Reshaping an antibody Fv against an ArnR1-like winged helix domain

The starting design is an antibody Fv that sits across the helices and neighbouring strands of its target, an ArnR1-like winged helix-turn-helix domain-containing protein from Caldivirga. All structures and binding effects here are computed, not measured.

Target: MVRRRSRVEIIMEILEYLSEGCSKPTKMSMALNLAYDRLDQMLQQLRGNGLVTYDGDSFCITHKGLELLREYQRFRRLAKSLGIDL

Starting design: VH: EVQLVQSGAEVKKPGASVKVSCKASGYTFTSYYMHWVRQAPGQGLEWIGYIDPEDGFTTYRRKFQGRVTMTADTSTSTVYMELSSLRSEDTAVYYCARGEKSSPWLDYWGQGTLVTVSS VL: DVQVTQSPSSLSASVGDRVTITCRSSQSLSDSNGKDYLSWYLHKPGKAPQLLIYEASNRASGVPDRFSGSGSGTDFTLTISSLQPEDFATYYCQQELVYPYTFGQGTKVEIK

Here is the predicted structure of the unmutated complex.
Amino acid sequence: MVRRRSRVEIIMEILEYLSEGCSKPTKMSMALNLAYDRLDQMLQQLRGNGLVTYDGDSFCITHKGLELLREYQRFRRLAKSLGIDL
Amino acid sequence: EVQLVQSGAEVKKPGASVKVSCKASGYTFTSYYMHWVRQAPGQGLEWIGYIDPEDGFTTYRRKFQGRVTMTADTSTSTVYMELSSLRSEDTAVYYCARGEKSSPWLDYWGQGTLVTVSS
Amino acid sequence: DVQVTQSPSSLSASVGDRVTITCRSSQSLSDSNGKDYLSWYLHKPGKAPQLLIYEASNRASGVPDRFSGSGSGTDFTLTISSLQPEDFATYYCQQELVYPYTFGQGTKVEIK
């Protein structure tokens, strides 16, 4: 049975993908295995919160977006070190 | 006072790898990101990526993904950048530069390391 | 990627001149709090680049007050009010709102 990704996990995958460079939604949909409409909804939420920007063609991660990703990664490392499987 | 001292110039052939070091002093090494920026002859500055020395997290500009590796040695306060599969267009001066984790600008830079890739 | 474009690419000036350099971004560099994520650097061959201005208008520590930054959104200006001999260099703007960080192509300020 394939484990379903949580909303938080998907958000962090989006931010991690964009941490490597700006990208068009169609490329992201394919790379992250997400339906385009779901991806677009999440991207609009991230943009509204200042975690990504959009220039009419591509999305880019902001400094705030990258800092959120870093805090998430820190949390996951700490949880793993304490024996909590995320 | 903050200092970033880089290793000396390198001459490499196409297809080889180069590893540049950047030794930090005058601040808490793990409290800051270390960025790498390069400048090809006659060109402007190009950001490569950064490493967080605290936990080794890296972010690379997509064009360098797969060819660049950054590492940090906290015992010597030194960051390394390795660039593989070198091409003539990788000829450049490579800079390390410090950035606060909460602030995005690059406040202190190393002196630069010239890497020349030629047949 | 966000592009930043400087103007002019080069200029010739004399000691004592007022110099202005502009930087234009392909998208706004302002966040919801009105902070502008644009920095200016000075670079001389063989030397480390030096941060001059951060957040569009704040002088970095130790930078003389003849350097000032202004602008917001997509349009920014670096001004040197009275050019000194040590100011002949190449100047770069950099956006740091989004990754990857990107730099302008540079403006070379030469002695006339």
């Amino acid at each position: 049975m394939v484990r379903r990704r949580s909303r938080v996990e998907i958000i962090m995958e989006i931010l991690e993908y964009l941490s490597e460079g700006c990208s068009k939604p169609t490329k992201m949909s394919m790379a992250l295995n997400l339906a385009y409409d779901r991806l677009d909804q999440m991207l609009q939420q991230l943009r509204g919160n200042g975690l990504v920007t959009y220039d009419g063609d591509s999305f880019c991660i902001t400094h705030k977006g990258l800092e959120l990703l870093r805090e998430y990664q820190r949390f996951r490392r700490l949880a793993k070190s304490l024996g909590i499987d995320l | 006072e903050v200092q970033l001292v880089q290793s000396g110039a390198e001459v490499k052939k196409p297809g080889a790898s180069v590893k540049v070091s950047c030794k930090a002093s005058g601040y808490t090494f793990t409290s800051y990101y270390m960025h790498w920026v390069r400048q090809a002859p006659g060109q402007g500055l190009e950001w490569i990526g950064y490493i967080d020395p605290e936990d080794g997290f890296t972010t690379y500009r997509r064009k360098f993904q797969g060819r660049v590796t950054m590492t940090a040695d906290t015992s010597t306060s030194t960051v390394y950048m390795e660039l593989s599969s070198l091409r003539s267009e990788d000829t450049a001066v490579y800079y390390c530069a410090r950035g606060e984790k909460s602030s995005p600008w690059l406040d202190y830079w190393g002196q630069g390391t010239l890497v020349t890739v030629s047949s | 990627d966000v592009q930043v474009t400087q103007s002019p690419s080069s200029l010739s000036a004399s000691v004592g001149d007022r110099v202005t350099i502009t930087c234009r971004s392909s998208q706004s560099l302002s966040d919801s709090n009105g902070k502008d994520y644009l920095s200016w650097y000075l670079h001389k061959p063989g030397k480390a680049p030096q941060l001059l201005i951060y957040e569009a208008s704040n002088r970095a520590s130790g930078v003389p007050d003849r350097f000032s930054g202004s602008g917001s959104g997509t349009d920014f200006t670096l001004t040197i009010s009275s050019l000194q001999p040590e100011d002949f260099a190449t100047y770069y703007c950099q956006q740091e709102l989004v990754y990857p960080y990107t730099f302008g192509q540079g403006t070379k300020v030469e002695i006339k």

Numbering runs sequentially along each chain and follows no antibody scheme. In CDR-H2, heavy-chain D52, E54 and D55 face target R70, R74 and R77, while heavy-chain Y50 and F57 rest on the same helix. Heavy-chain R62, in the framework, hydrogen-bonds to the backbone around target G21. CDR-L3 lies along target C60 to H63.

Each mutant is made from, and compared with, the template, meaning the best design so far.

1. Heavy-chain F57 rests against target R70 and Q73, and light-chain E96 grazes target H63. What do F57→E and E96→D do? Result: Predicted affinity falls. The Fv adopts a different pose, with E57 salt-bridged to target R76 and K80, and D96 lacking steady contact. Trading a ring for a charge may draw the loop toward other partners.

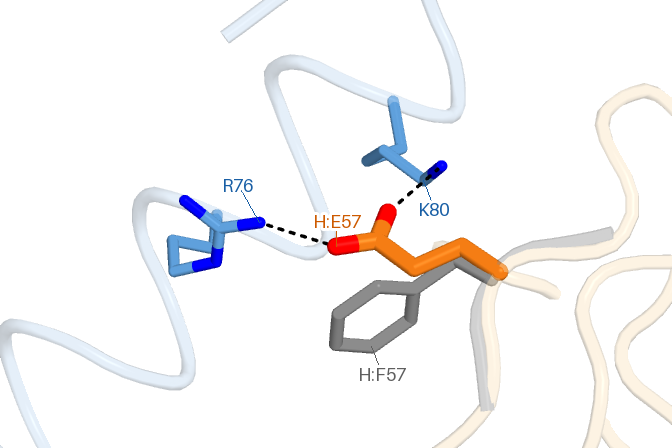
Heavy-chain F57→E with target R76 and K80, the old binder overlaid on the new pose (old side chain gray, new orange, target residues blue). The close-ups each come from a single predicted structure, whose polar contacts are dashed; the text follows the consensus of the predictions, so the two can differ.

2. Heavy-chain Y50 leans on target L66, and light-chain P100 brushes target G21 and C22. How do Y50→R and P100→T fare? Result: The mutant scores far below the template. It cannot be placed reliably, so its contacts are unknown. A charge beside leucine or the loss of proline's rigidity could be responsible.

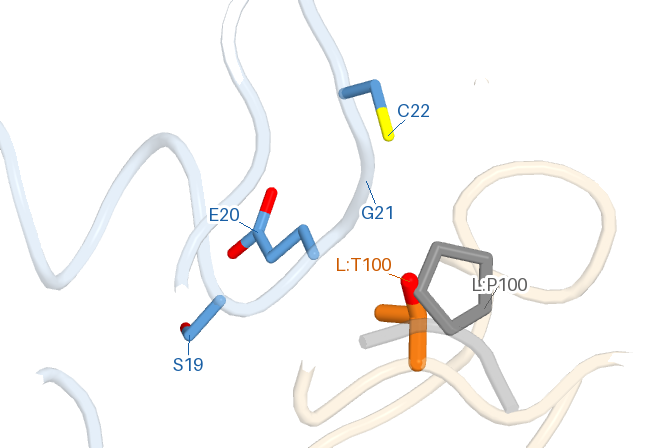
Light-chain P100→T, overlaid on the template's pose, with target S19, E20, G21 and C22.

3. Heavy-chain Y33 just reaches target R70, while heavy-chain D55 salt-bridges that arginine and lies against target R77. What follows from Y33→R and D55→Q? Result: The pair is predicted to be tolerated, and the template stays. R33 pairs with target E67, and Q55 touches target R74 and hydrogen-bonds to R77. These gains may offset the bridges lost from position 55 and between heavy-chain D52 and target R74.

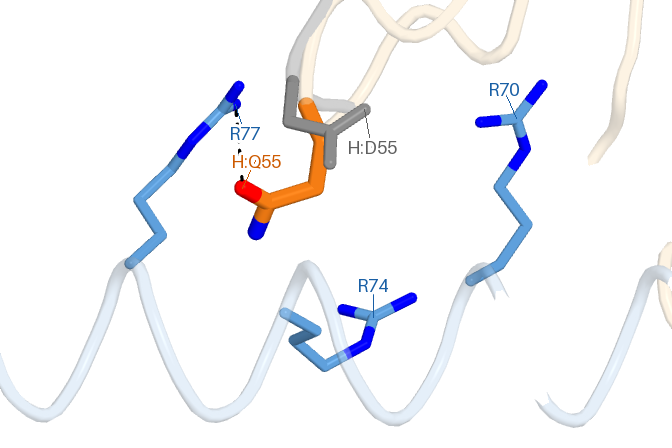
Heavy-chain D55→Q with target R70, R74 and R77.

4. Heavy-chain T59 touches target S19, and light-chain L97 shares a backbone hydrogen bond with target H63. What happens with T59→I and L97→Y? Result: Predicted affinity rises, and both replacements enter the template. I59 meets target L66, while Y97 keeps the backbone bond and lies against target T62. Light-chain D31 now touches target K64, though light-chain Y99 loses its hydrogen bond to H63. Better nonpolar packing is a plausible cause, but neither replacement can be credited alone.

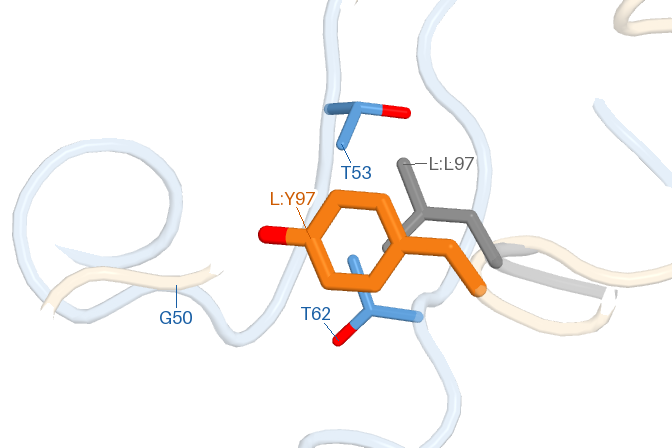
Light-chain L97→Y with target G50, T53 and T62.

5. Heavy-chain I59 now contacts target L66, and light-chain Y97 contacts target T62 and H63. How do I59→L and Y97→V compare? Result: They are predicted to be damaging. L59 settles on target S19 instead of L66, and V97 retains only the backbone bond. Shape appears to matter here as well as hydrophobicity.

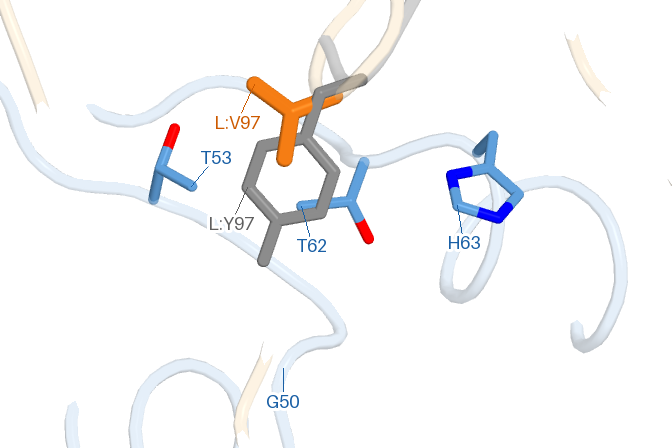
Light-chain Y97→V with target G50, T53, T62 and H63.

6. In the template, heavy-chain D55 forms salt bridges with target R70 and R77. What does the longer acid of D55→E do? Result: Predicted affinity falls. E55 pairs with target R74 instead, and light-chain D31 loses its packing against target K64. Charge is unchanged, so geometry probably matters, perhaps the contact with R77, which the equally long glutamine kept.

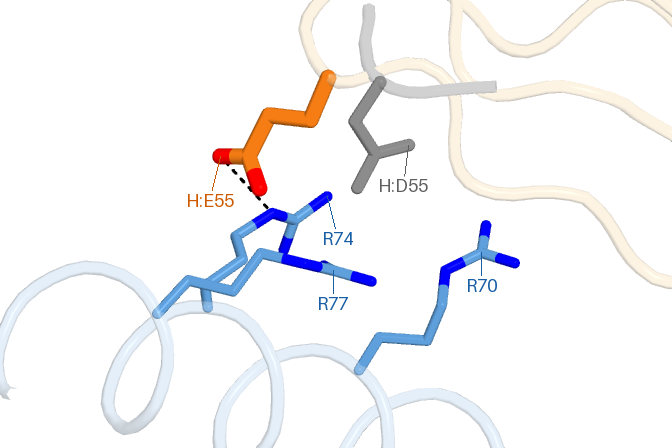
Heavy-chain D55→E with target R70, R74 and R77.

7. Heavy-chain K101 sits near the like charge of target R74. Light-chain Y99 lies against target I61 and L66 and bonds to the I61 backbone. What comes of K101→D and Y99→Q? Result: This mutant scores below the template. D101 gains a salt bridge to R74, while Q99 keeps the backbone bond and L66 contact but no longer packs against I61. Losing the ring may outweigh the improved charge pairing.

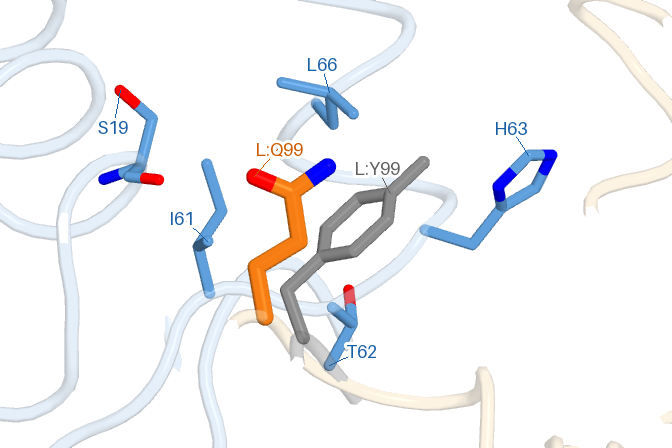
Light-chain Y99→Q with target I61, H63 and L66.

8. Light-chain D31 salt-bridges target K64, and light-chain Y97 engages target T62 and the H63 backbone. What is the effect of D31→N and Y97→R? Result: The combination is predicted to be damaging. N31 makes no lasting contact, and R97 only skims target T53, T62 and H63. Both the missing salt bridge and the looser CDR-L3 fit could contribute.

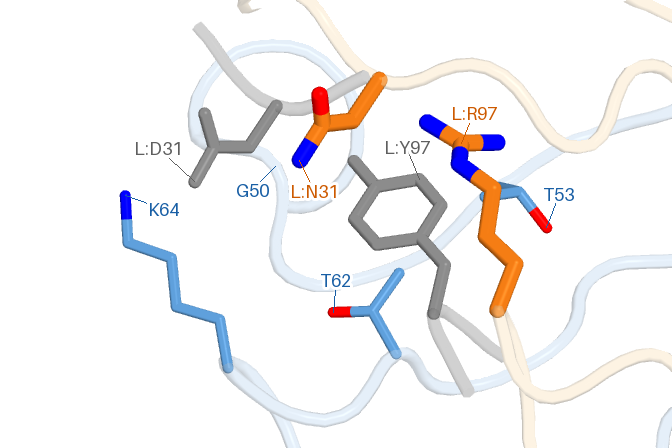
Light-chain Y97→R and D31→N with target T53, T62 and K64.

9. Heavy-chain F57 covers target R70 and Q73, and heavy-chain I59 meets target L66. What about F57→V with I59→T? Result: Predicted affinity falls. V57 reaches only R70, and T59 gives up L66 for a hydrogen bond to R70. That polar contact seemingly fails to repay the lost packing.

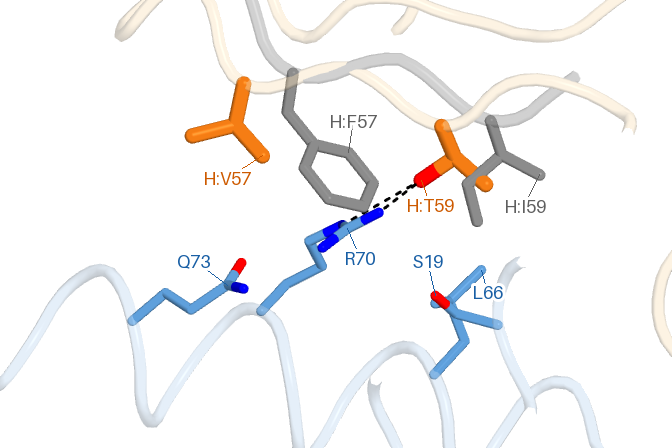
Heavy-chain F57→V and I59→T with target S19, L66, R70 and Q73.

10. Heavy-chain G99, in CDR-H3, has no consistent contact with the target. What does G99→K bring? Result: It is predicted to be advantageous and joins the template. K99 only grazes target H63. Elsewhere, heavy-chain R62 gains contacts with target Y17 and E20, while light-chain D31 lets go of target K64. The lysine's own contact does not explain the gain, which may be indirect.

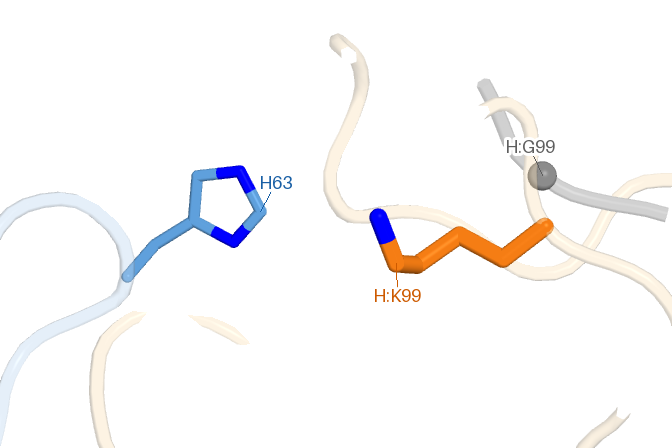
Heavy-chain G99→K with target H63.

11. Heavy-chain Y50 rests on target L66, and light-chain P100 now sits against target G21. How do Y50→N and P100→S perform? Result: Predicted affinity falls sharply. N50 hydrogen-bonds to target R70, S100 has no stable partner, and light-chain V98 loses its packing with target T53 and I61. Small polar residues may leave this region poorly filled, or CDR-L3 may need its proline to hold its shape.

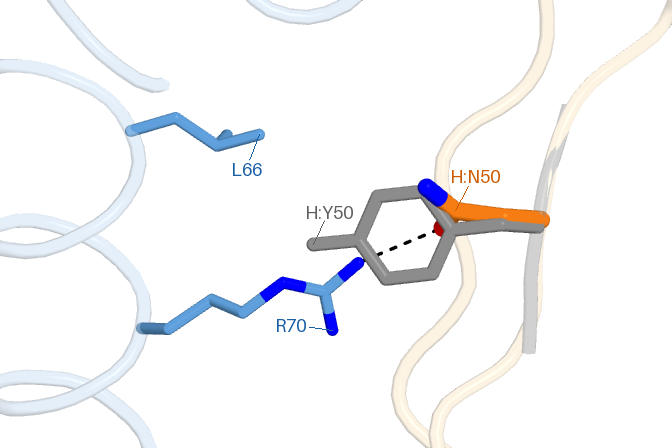
Heavy-chain Y50→N with target L66 and R70.

12. Heavy-chain Y33 now hydrogen-bonds to target R74, and heavy-chain Y50 still touches target L66. What do Y33→R and Y50→I do together? Result: The mutant scores above the template and takes its place. R33 salt-bridges target E67, despite lying near the positive target R70, and I50 touches L66 only lightly. Heavy-chain E54 gains a bridge to R70, and heavy-chain K101 no longer crowds target R74. A smaller, still nonpolar residue at 50 may let nearby charges settle better, though this mutant cannot separate the replacements.

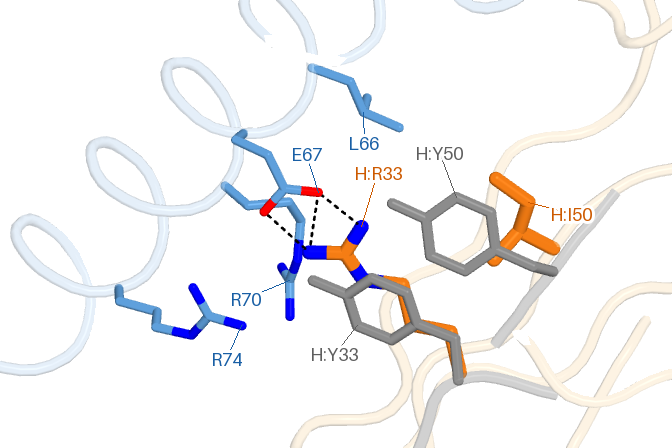
Heavy-chain Y33→R and Y50→I with target L66, E67, R70 and R74.

13. Light-chain E96 brushes target H63, and light-chain Y99 nestles among target I61, H63 and L66. Where do E96→L and Y99→W lead? Result: They are predicted to be severely damaging. L96 remains at the edge of H63, while W99 keeps I61 and L66 and extends to target S19. Heavy-chain I59 loses L66, and heavy-chain R62 loses its salt bridge to target E20. The bulkier ring may displace its neighbours, although removing the acid could also matter.

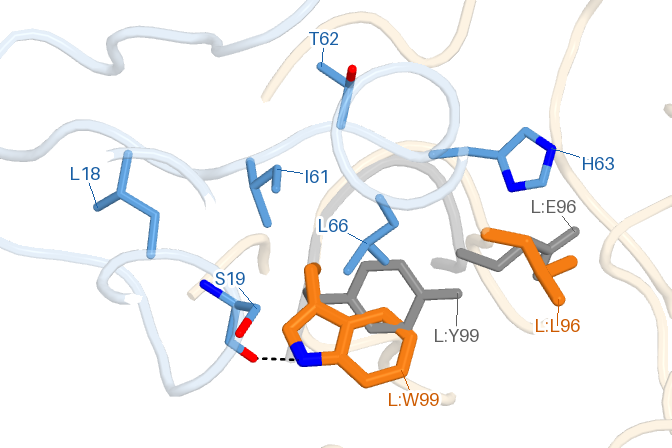
Light-chain Y99→W and E96→L with target S19, I61, H63 and L66.

14. Heavy-chain R33 pairs with target E67 near R70, and heavy-chain P104 lies against target H63. What follows from R33→Y and P104→T? Result: Predicted affinity holds about level, and the template is kept. Y33 packs against and hydrogen-bonds to E67 and R70, apparently making up for the salt bridge, and T104 still touches H63.

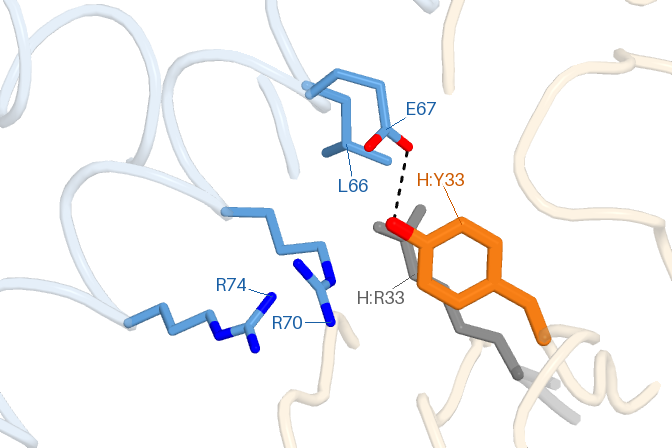
Heavy-chain R33→Y with target L66, E67, R70 and R74.

15. Heavy-chain F57 now spans target L66, R70 and Q73, and heavy-chain I59 touches target S19 and L66. What happens with F57→T and I59→P? Result: The mutant scores far below the template. No dependable pose emerges from which to read contacts. Threonine offers less packing surface, and proline may distort the CDR-H2 backbone.

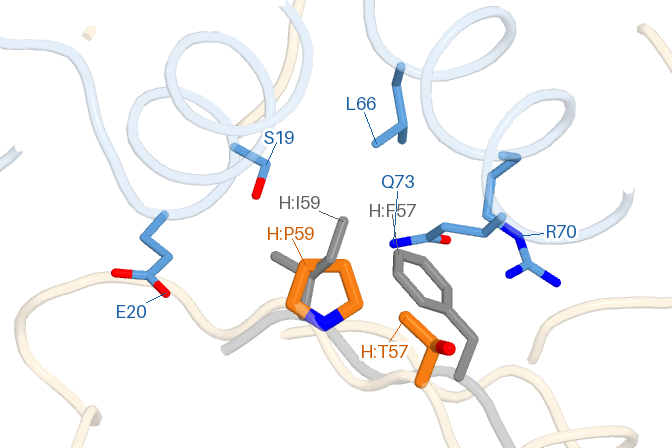
Heavy-chain F57→T and I59→P, overlaid on the template's pose, with target S19, L66, R70 and Q73.

16. Heavy-chain P104 rests on target H63. What does P104→T do alone? Result: It is predicted to be tolerated, scoring about the same, and is not carried forward. T104 keeps the contact, so proline seems dispensable here. Read alongside mutant 14, this suggests that tyrosine and arginine serve similarly at heavy-chain 33, and that Y50→I supplies much of the gain in mutant 12.

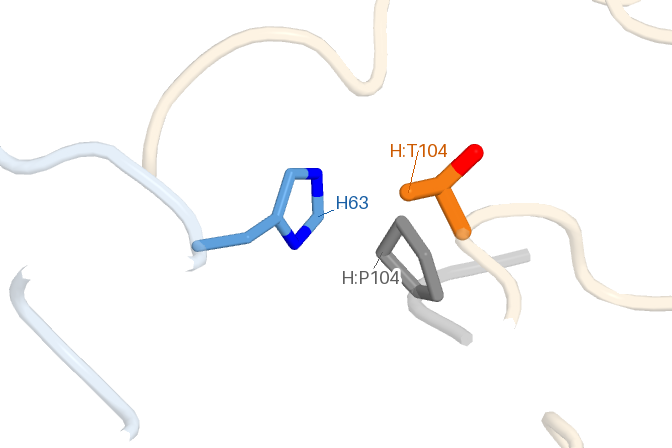
Heavy-chain P104→T with target H63.

17. Light-chain Y99 bonds to the backbone of target I61 and fits against I61, H63 and L66. What does Y99→Q do alone? Result: Predicted affinity falls. Q99 keeps that bond and adds one to the backbone of target S19, but the packing disappears. Heavy-chain I59 also loses L66, and heavy-chain E54 loses its bridge to target R70. Hydrogen bonding appears to be a poor substitute for the ring.

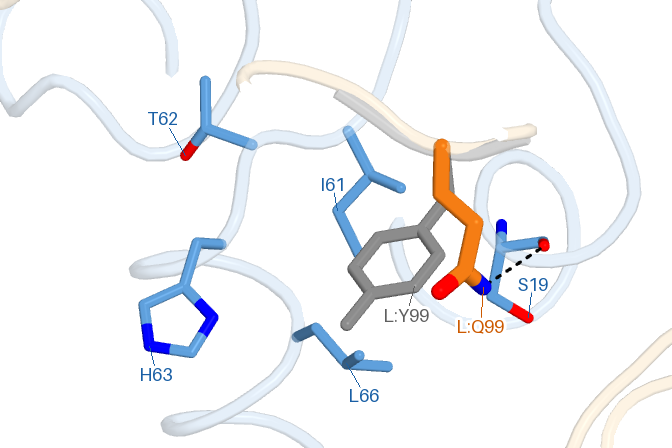
Light-chain Y99→Q with target S19, I61, H63 and L66.

The best design overall is mutant 12, which carries heavy-chain Y33→R, Y50→I, T59→I and G99→K with light-chain L97→Y. It scores far above the starting design, and its interface is modelled with confidence.

Final design: VH: EVQLVQSGAEVKKPGASVKVSCKASGYTFTSYRMHWVRQAPGQGLEWIGIIDPEDGFTIYRRKFQGRVTMTADTSTSTVYMELSSLRSEDTAVYYCARKEKSSPWLDYWGQGTLVTVSS VL: DVQVTQSPSSLSASVGDRVTITCRSSQSLSDSNGKDYLSWYLHKPGKAPQLLIYEASNRASGVPDRFSGSGSGTDFTLTISSLQPEDFATYYCQQEYVYPYTFGQGTKVEIK

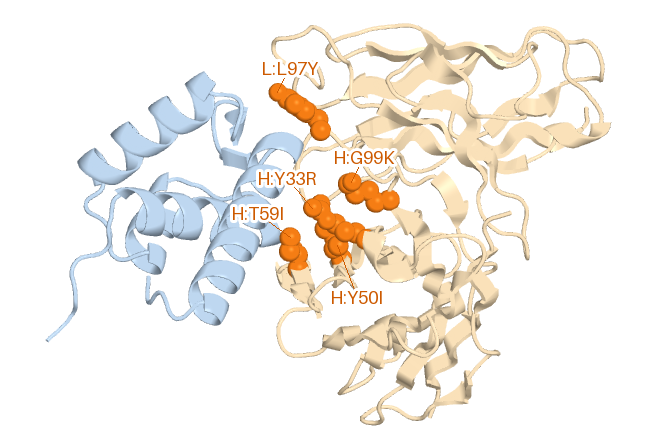
The final complex, with the target pale blue, the binder pale orange and side chains that differ from the start as orange spheres.

Against this target, the predictions favor nonpolar packing around target I61 and L66, supplied by heavy-chain F57 and I59 and light-chain V98 and Y99. They also favor tyrosine at light-chain 97, which ends up against target T53, proline at light-chain 100, and a compact hydrophobic residue at heavy-chain 50. Several of these preferences rest on paired replacements.

Around that core, they favor acids at heavy-chain 52, 54 and 55 facing the target's arginines, with aspartate preferred over glutamate at 55. Heavy-chain R62 holds the backbone around target E20, and lysine is preferred over glycine at heavy-chain 99 for unclear reasons. Heavy-chain 33 accepts arginine or tyrosine, and heavy-chain 104 proline or threonine.

The predictions disfavor small or polar substitutes for the core's aromatic rings, tryptophan at light-chain 99 and proline at heavy-chain 59, at least in the combinations tried. A new salt bridge or hydrogen bond is not expected to repay lost core packing.